The target is the VapC9 PIN-like domain-containing protein from Archaea; VapC proteins are typically the ribonuclease toxins of toxin-antitoxin pairs. The binder is an antibody Fv, a heavy-chain and a light-chain variable domain, with residues numbered sequentially along each chain. Every structure and effect described here is expected from a prediction model, not measured, and real binding may differ.

Target sequence: MGPSRADPMVSVLVDACGWVSLIDAGLNLDISLNEVVGMADLKITAGVKGELDALSETRGGLLLDLLYSRSEVIDSEHGHTDDALLALATQNRWPVLTVDRVLKKRLVESGCSYIEVTSGPSLRMVEA
Starting design: VH: EVQLLESGGDLIQPGGSLRLSCAASGVTSDGHIMSWVRQAPGKGLEWVSIIPPFVNPRYADSVKGRFTISRDNSKNTLYLQMHSLRAEDTAVYYCARHDLRSDAFVWGKGTTVTVSS VL: DIVMTQSPSFLSASVGDRVTITCRASQGIYKNLAWYQQKPGKAPKLLIQAASTLQSGVPSRFSGSGSGTEFTLTISSLQPEDFATYYCQQQRNFSLTFGQGTKVEIK

This is the structural model for those sequences.
Amino acid sequence: MGPSRADPMVSVLVDACGWVSLIDAGLNLDISLNEVVGMADLKITAGVKGELDALSETRGGLLLDLLYSRSEVIDSEHGHTDDALLALATQNRWPVLTVDRVLKKRLVESGCSYIEVTSGPSLRMVEA
Amino acid sequence: EVQLLESGGDLIQPGGSLRLSCAASGVTSDGHIMSWVRQAPGKGLEWVSIIPPFVNPRYADSVKGRFTISRDNSKNTLYLQMHSLRAEDTAVYYCARHDLRSDAFVWGKGTTVTVSS
Amino acid sequence: DIVMTQSPSFLSASVGDRVTITCRASQGIYKNLAWYQQKPGKAPKLLIQAASTLQSGVPSRFSGSGSGTEFTLTISSLQPEDFATYYCQQQRNFSLTFGQGTKVEIK
């Protein structure tokens, strides 16, 4: 029997550095996310989208267009990208895909979960 | 090194159907984008369709509703199913592969489709 | 779709000439632009990625520049093997549109 498709989707906020790290590690997006959260619904802020657009000069636009095609851009009242991610994670109890040590610490201090890229490589959920 | 080999090109009448295949060898990852690009005789390059990993395929307006791109990762093979063929679909069809991790971009040698009465 | 416009469409030049080909995008594409060389009966060959990154095995006489909407390919001293058709391609999004091509012929 294949796995159930009835499980609820988990919304995941995606930080720019988390996306880049996942791709640089050569991870399969769907398989890796499914192993840690099941079916995932990806969300990025306008700030994260702006950071990714700026990175396209060094990382290639097709890589970034993949994330854009797979995600929903959501609004935030915060100007700073990390503040926006923290606020949305706190309000909605959504995990954040990130490798930023400062953001990870802030998330944990606020009772929020994050998903990180390990050296294995793999994804790992760190629950609050 | 990834190598791509297209097949399935043929001479066919307008309104007919044809399926192109692109076999990949030397593949080392699943994180890749596959596409079809065509070139009509004496004309420039025209993208036809693209299938990224894990999102819906995209099509040029000139082929929407008539062509379907698909892939079988277990066989490392890309397909282009073509229906309702027209004279303007006459071209050499290339497959191309873009490895998202290495940013490598590889083209096949092409297969010729001729749509003629 | 992002429309890519090349100029000139046709260029006649002599061995040793400096050749410049321009590609314009209908909207900003950062540096997400590739240049290809194609000889008759052959698949396109990637010369330059990301507007200016020369690919392995491509002679140093080839260079690319630009960002945003305006891009150039330059051949500093044209050689006999450089007579070919050149294409730009935007790689900003999945529509992957090409310029119409520039044919470089012997004067």

How does the starting design sit? Both chains are modelled around a greasy helical stretch of the target, L62 to L66. Heavy-chain I33 and H98 and light-chain F94 and L96 all pack on the target's L62, while heavy-chain L100 packs on L63. To one side, heavy-chain F54 covers the target's N28, L29 and D30, and R101 hydrogen-bonds to the backbone of D24. To the other, light-chain R92 forms a salt bridge with the target's D53, and N32 hydrogen-bonds to S56. This design is the first template; each trial changes the current template, and a variant replaces it only if it is predicted to bind better.

## Trial 1: heavy-chain F54W and R58Y

What's the likely effect of heavy-chain F54W with R58Y? Both positions are in CDR-H2. F54 packs on the target's N28, L29 and D30; R58 hydrogen-bonds to S69.

Result: Likely a gain in binding, so both mutations enter the template. W54 keeps its old contacts and adds the target's I23 and L66, while Y58 keeps the hydrogen bond to S69. Tryptophan's larger aromatic surface probably helps, though the pair is not separated here.

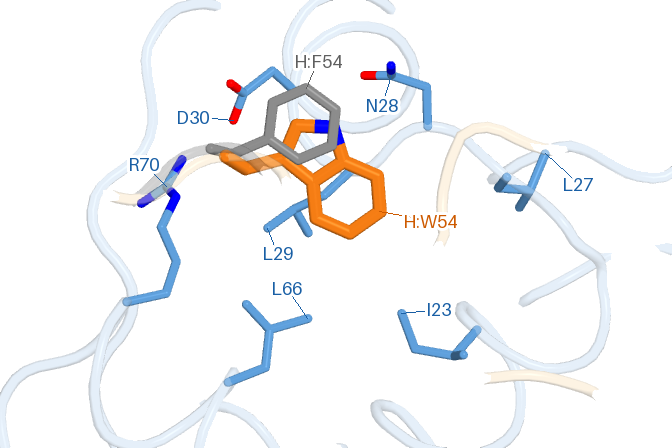
Close-up of heavy-chain F54W, old side chain gray and new one orange, with target residues I23, L27, N28, L29, D30, L66 and R70 in blue. The close-ups each come from a single predicted structure, whose polar contacts are dashed; the description keeps to bonds found in a majority of the models.

## Trial 2: light-chain N32R and F94Y

Is light-chain N32R with F94Y deleterious to binding of the target? N32, in CDR-L1, hydrogen-bonds to the target's S56, both side chain and backbone. F94, in CDR-L3, packs on L62, D65 and L66, and its own backbone hydrogen-bonds to D65.

Result: Yes, strongly deleterious by prediction, and the template stands. The model cannot settle on a reliable placement for this variant, so its new contacts can't be read. One possibility is that long, charged arginine fits poorly where small asparagine sat; the role of F94Y stays open.

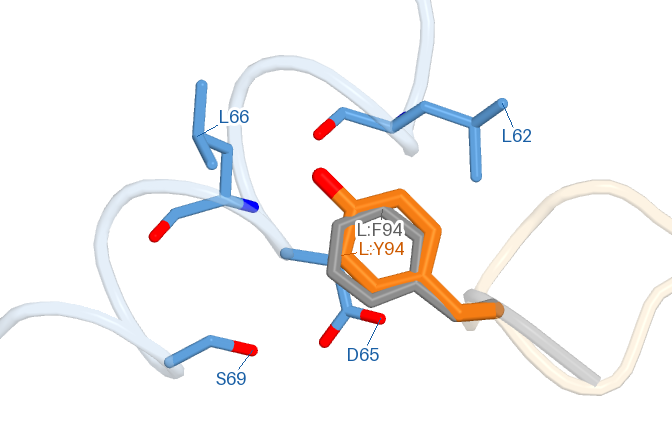
Close-up of light-chain F94Y, laid onto the earlier design's pose, with target residues L62, D65, L66 and S69.

## Trial 3: heavy-chain L100F and light-chain Y30R

Is the variant with heavy-chain L100F and light-chain Y30R worth pursuing for binding? L100, in CDR-H3, packs on the target's L62 and L63. Y30, in CDR-L1, packs on D53 and E57.

Result: No, it is predicted to bind worse, and it is set aside. R30 gains a salt bridge with the target's D53 and a hydrogen bond to S56, but F100 keeps only L63, and heavy-chain W54 loses I23 and N28. The new charge pairing apparently doesn't repay the lost packing; light-chain R92 already pairs with D53.

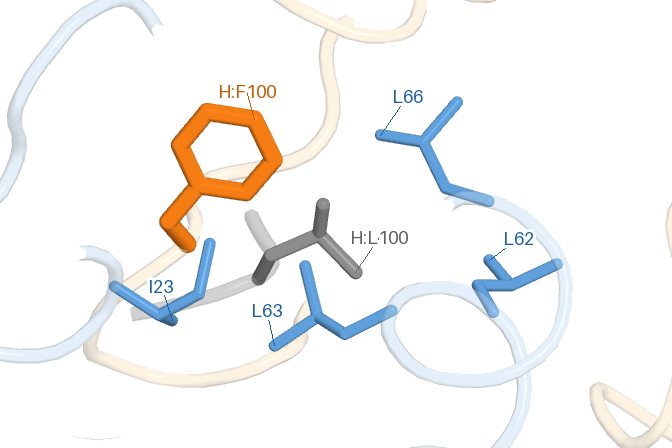
Close-up of heavy-chain L100F with target residues I23, L62, L63 and L66.

## Trial 4: heavy-chain S102T and D103E

What's the likely effect of heavy-chain S102T with D103E? Both are in CDR-H3. S102 has no steady contact with the target, and D103 only grazes R59 and G60.

Result: Likely a gain in binding, and the template takes both. E103 now forms a salt bridge with the target's R59 and hydrogen-bonds to the backbone of G60; T102 still touches nothing steadily. Glutamate carries the same charge as aspartate on a longer side chain, which probably lets it reach R59.

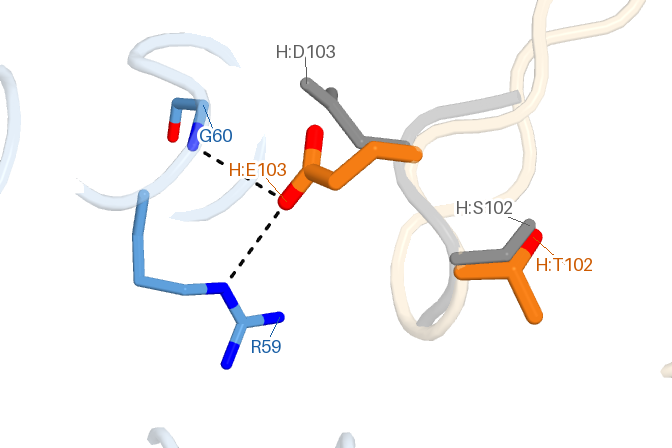
Close-up of heavy-chain D103E and S102T with target residues R59 and G60.

## Trial 5: heavy-chain G31N and N56K

Is heavy-chain G31N with N56K deleterious to binding of the target? G31 is in CDR-H1 and N56 in CDR-H2. Neither makes a steady contact.

Result: No; the pair is predicted to be advantageous and is kept. N31 hydrogen-bonds to the backbone of the target's G26 and L27, while K56 still makes no steady contact. Asparagine brings a polar side chain where glycine has none, a likely source of the gain, though K56 can't be ruled out.

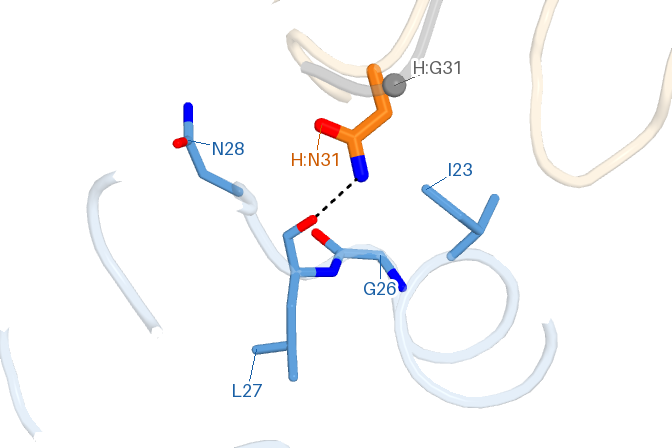
Close-up of heavy-chain G31N with target residues I23, G26, L27 and N28.

## Trial 6: heavy-chain H98Y

Is the heavy-chain H98Y variant worth pursuing for binding? H98, in CDR-H3, packs on the target's L62.

Result: Yes, it is predicted to bind better, and Y98 becomes part of the template. Y98 still packs on L62, now joined there by heavy-chain F105, and L100 reaches I23. Tyrosine's larger aromatic ring likely suits this greasy spot, and since the mutation is tested alone, the credit is its own.

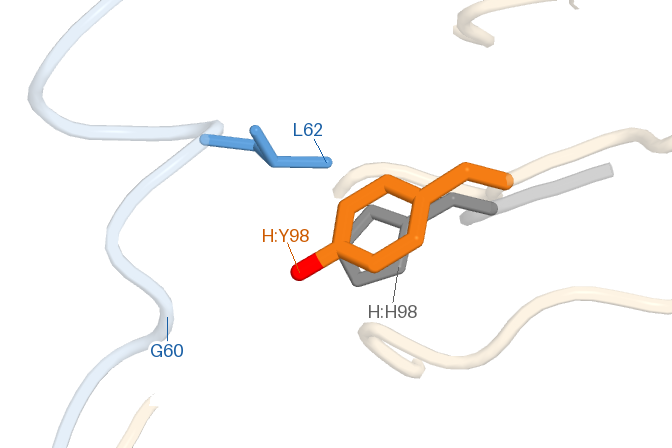
Close-up of heavy-chain H98Y with target residues G60 and L62.

## Trial 7: light-chain R92F

What's the likely effect of light-chain R92F? R92, in CDR-L3, forms a salt bridge with the target's D53.

Result: Likely a large loss in binding; R92 stays. F92 makes only glancing contact with the target's G61, L62 and D65. Phenylalanine has no charge to offer D53, which probably explains the drop, and no other mutation shares the blame.

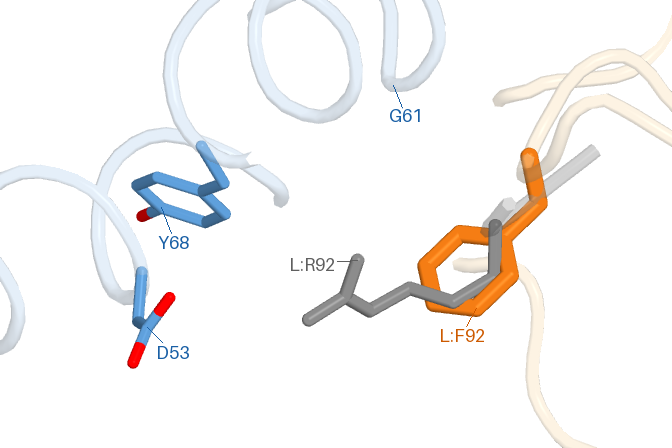
Close-up of light-chain R92F with target residues D53, G61 and Y68.

## Trial 8: heavy-chain Y58K and Y98F

Is heavy-chain Y58K with Y98F deleterious to binding of the target? Y58 hydrogen-bonds to the target's S69, and Y98 packs on L62.

Result: Yes, it is predicted to be deleterious, and the template keeps both tyrosines. K58 finds no steady contact, while F98 still packs on L62. The contacts don't settle how the loss divides between lysine at 58 and the missing hydroxyl at 98.

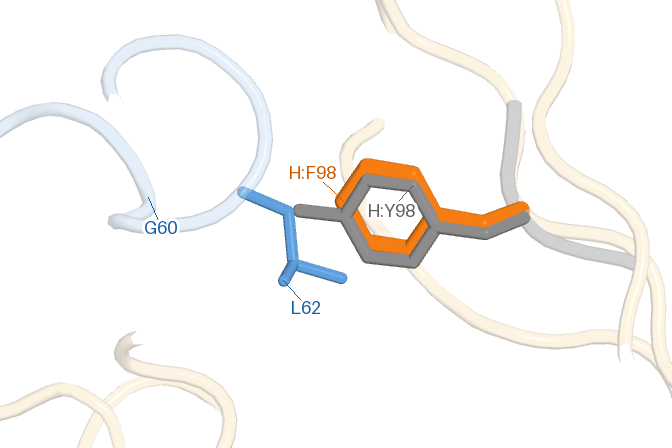
Close-up of heavy-chain Y98F with target residues G60 and L62.

## Trial 9: light-chain N93S

Is the light-chain N93S variant worth pursuing for binding? N93, in CDR-L3, lies at the edge of the interface, with only slight contact to the target's L62 and D65.

Result: Not for binding; it's predicted to be essentially unchanged, so the template keeps N93. S93 makes the same slight contacts. Swapping one small polar residue for another likely matters little here.

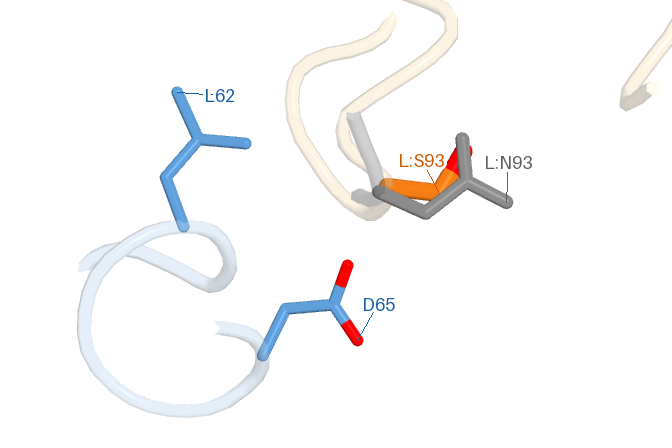
Close-up of light-chain N93S with target residues L62 and D65.

## Trial 10: heavy-chain A104I and light-chain N32D

What's the likely effect of heavy-chain A104I with light-chain N32D? A104, in CDR-H3, has no steady contact. N32 now hydrogen-bonds to the backbone of the target's G61.

Result: Likely a gain in binding, and both mutations carry forward. D32 keeps that hydrogen bond and also packs on G60; light-chain R92 adds a hydrogen bond to S56. Aspartate is about asparagine's size, so it plausibly fits the same space. I104 still has no steady contact, and its share is unknown.

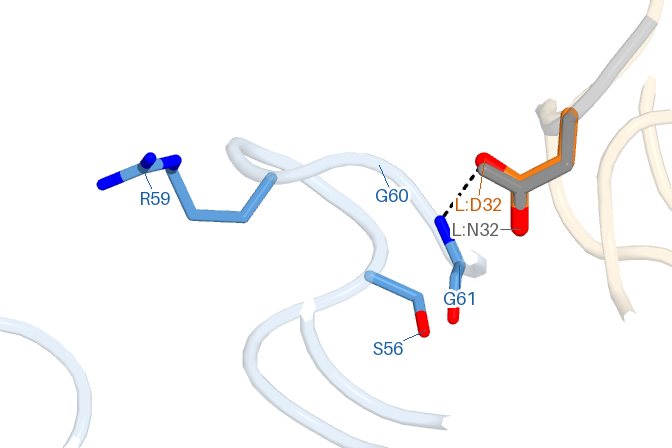
Close-up of light-chain N32D with target residues S56, R59, G60 and G61.

## Trial 11: heavy-chain Y98H and E103D

Is heavy-chain Y98H with E103D deleterious to binding of the target? Y98 packs on the target's L62. E103 packs on and salt-bridges R59, and hydrogen-bonds to the backbone of G60.

Result: Yes, it is predicted to be highly deleterious, and the template is unchanged. H98 still packs on L62, but D103 merely grazes G60 and loses R59. Aspartate's shorter side chain probably can't hold that salt bridge, though the histidine may contribute too.

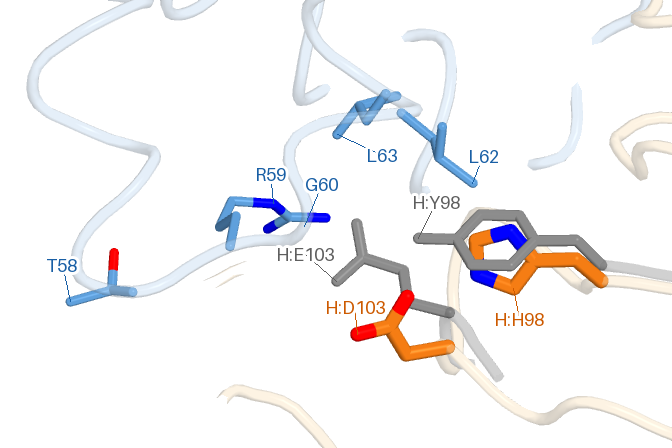
Close-up of heavy-chain E103D and Y98H with target residues T58, R59, G60, L62 and L63.

## Trial 12: heavy-chain Y58F and R101K

Is the heavy-chain Y58F and R101K variant worth pursuing for binding? Y58 hydrogen-bonds to the target's S69. R101 packs on I23 and D24 and hydrogen-bonds to the backbone of D24.

Result: Not for binding; no real change is predicted, and neither mutation is adopted. F58 just brushes S69, and K101 keeps its packing on D24 but loses I23 and the hydrogen bond. Lysine retains arginine's positive charge beside D24, which may soften the change.

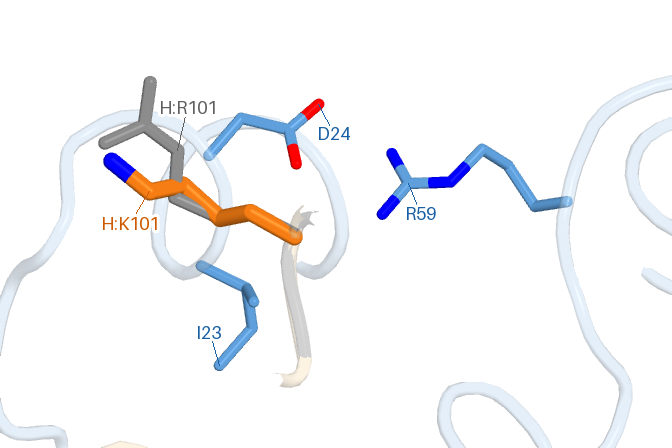
Close-up of heavy-chain R101K with target residues I23, D24 and R59.

## Trial 13: light-chain Y30K and F94W

What's the likely effect of light-chain Y30K with F94W? Y30 packs on the target's S56. F94 packs on L62, D65 and L66, with its backbone hydrogen-bonded to D65.

Result: Likely a loss in binding, so the template holds. K30 hydrogen-bonds to S56 and the backbone of D53; W94 keeps the packing and hydrogen-bonds to D65 and S69. Yet heavy-chain Y58 loses S69 and light-chain R92 loses S56. Tryptophan's extra bulk may disturb its neighbors, but the pair isn't separated.

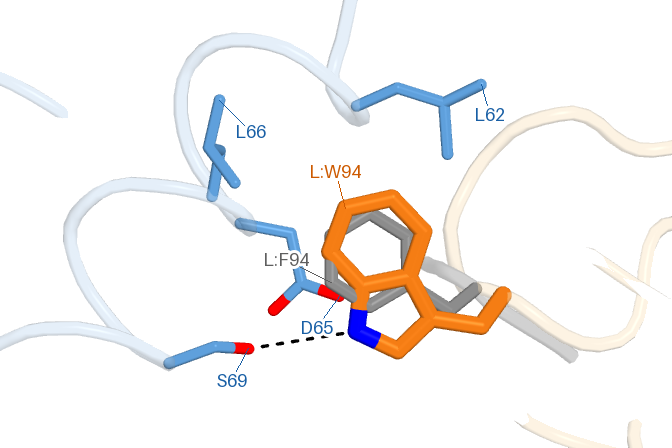
Close-up of light-chain F94W with target residues L62, D65, L66 and S69.

## Trial 14: heavy-chain W54F and R101Y

Is heavy-chain W54F with R101Y deleterious to binding of the target? W54 packs on the target's W19, I23, N28, L29, D30 and L66, and hydrogen-bonds to N28. R101 packs on I23 and D24 and hydrogen-bonds to the backbone of D24.

Result: Yes, deleterious by prediction; W54 and R101 remain. F54 keeps only N28, L29 and L66, and Y101 only D24. Phenylalanine's smaller surface likely covers less of the target, though the loss of arginine's charge could also count.

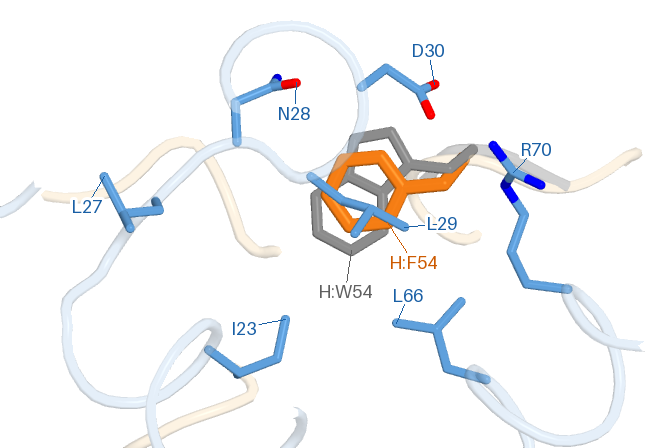
Close-up of heavy-chain W54F with target residues I23, L27, N28, L29, D30, L66 and R70.

## Trial 15: heavy-chain E103W and light-chain Q91F

Is the variant with heavy-chain E103W and light-chain Q91F worth pursuing for binding? E103 salt-bridges the target's R59 and hydrogen-bonds to the backbone of G60. Q91, in CDR-L3, lightly touches G61 and L62.

Result: No, it is predicted to bind far worse, and it is dropped. W103 packs on T58, R59 and G60, and F91 packs on L62, so packing increases at both positions. What disappears is the negative charge facing R59, a likely cause, though F91 may share it.

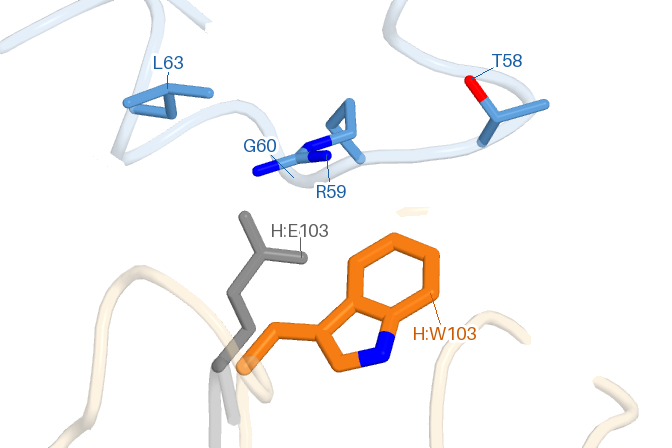
Close-up of heavy-chain E103W with target residues T58, R59, G60 and L63.

## What the target wants

The best design overall is the template set in trial 10, predicted to bind far better than the start. It carries heavy-chain G31N, F54W, N56K, R58Y, H98Y, S102T, D103E and A104I, and light-chain N32D.

Final design: VH: EVQLLESGGDLIQPGGSLRLSCAASGVTSDNHIMSWVRQAPGKGLEWVSIIPPWVKPYYADSVKGRFTISRDNSKNTLYLQMHSLRAEDTAVYYCARYDLRTEIFVWGKGTTVTVSS VL: DIVMTQSPSFLSASVGDRVTITCRASQGIYKDLAWYQQKPGKAPKLLIQAASTLQSGVPSRFSGSGSGTEFTLTISSLQPEDFATYYCQQQRNFSLTFGQGTKVEIK

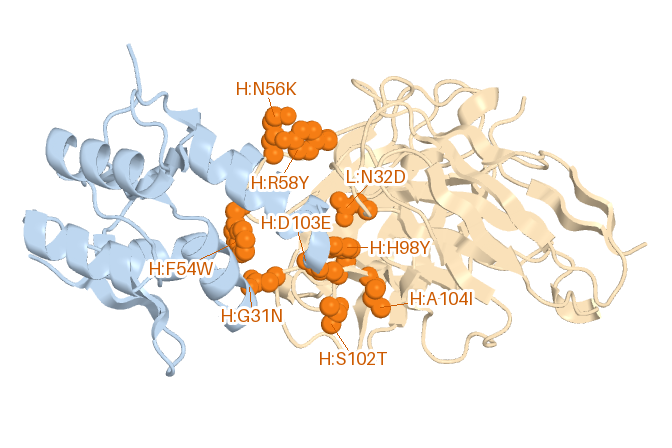
The whole final complex, target pale blue and binder pale orange, with the side chains that differ from the start as orange spheres.

What do the predictions favor in a binder for this target? The clearest needs come from mutations tested alone: a positive charge at light-chain 92, facing the target's D53, and tyrosine rather than histidine at heavy-chain 98, against L62.

Other lessons rest on paired mutations and are less certain. Heavy-chain 103 favors glutamate, long enough and negative enough for the target's R59; aspartate and tryptophan both appear in poorer variants. Heavy-chain 54 favors tryptophan, broad enough to span I23 to L66. Heavy-chain 31 favors a small polar residue that reaches the backbone of G26 and L27. Light-chain 32 favors something small and polar, with aspartate in the best design and arginine in a failed one. Light-chain 94 favors phenylalanine; tyrosine and tryptophan both come with losses.

Some positions look tolerant: light-chain 93 accepts serine, and heavy-chain 58 and 101 accept phenylalanine and lysine together. What should be avoided? Removing a charge that pairs with D53 or R59, and assuming that added contacts always help: several variants gain contacts and are still predicted to bind worse.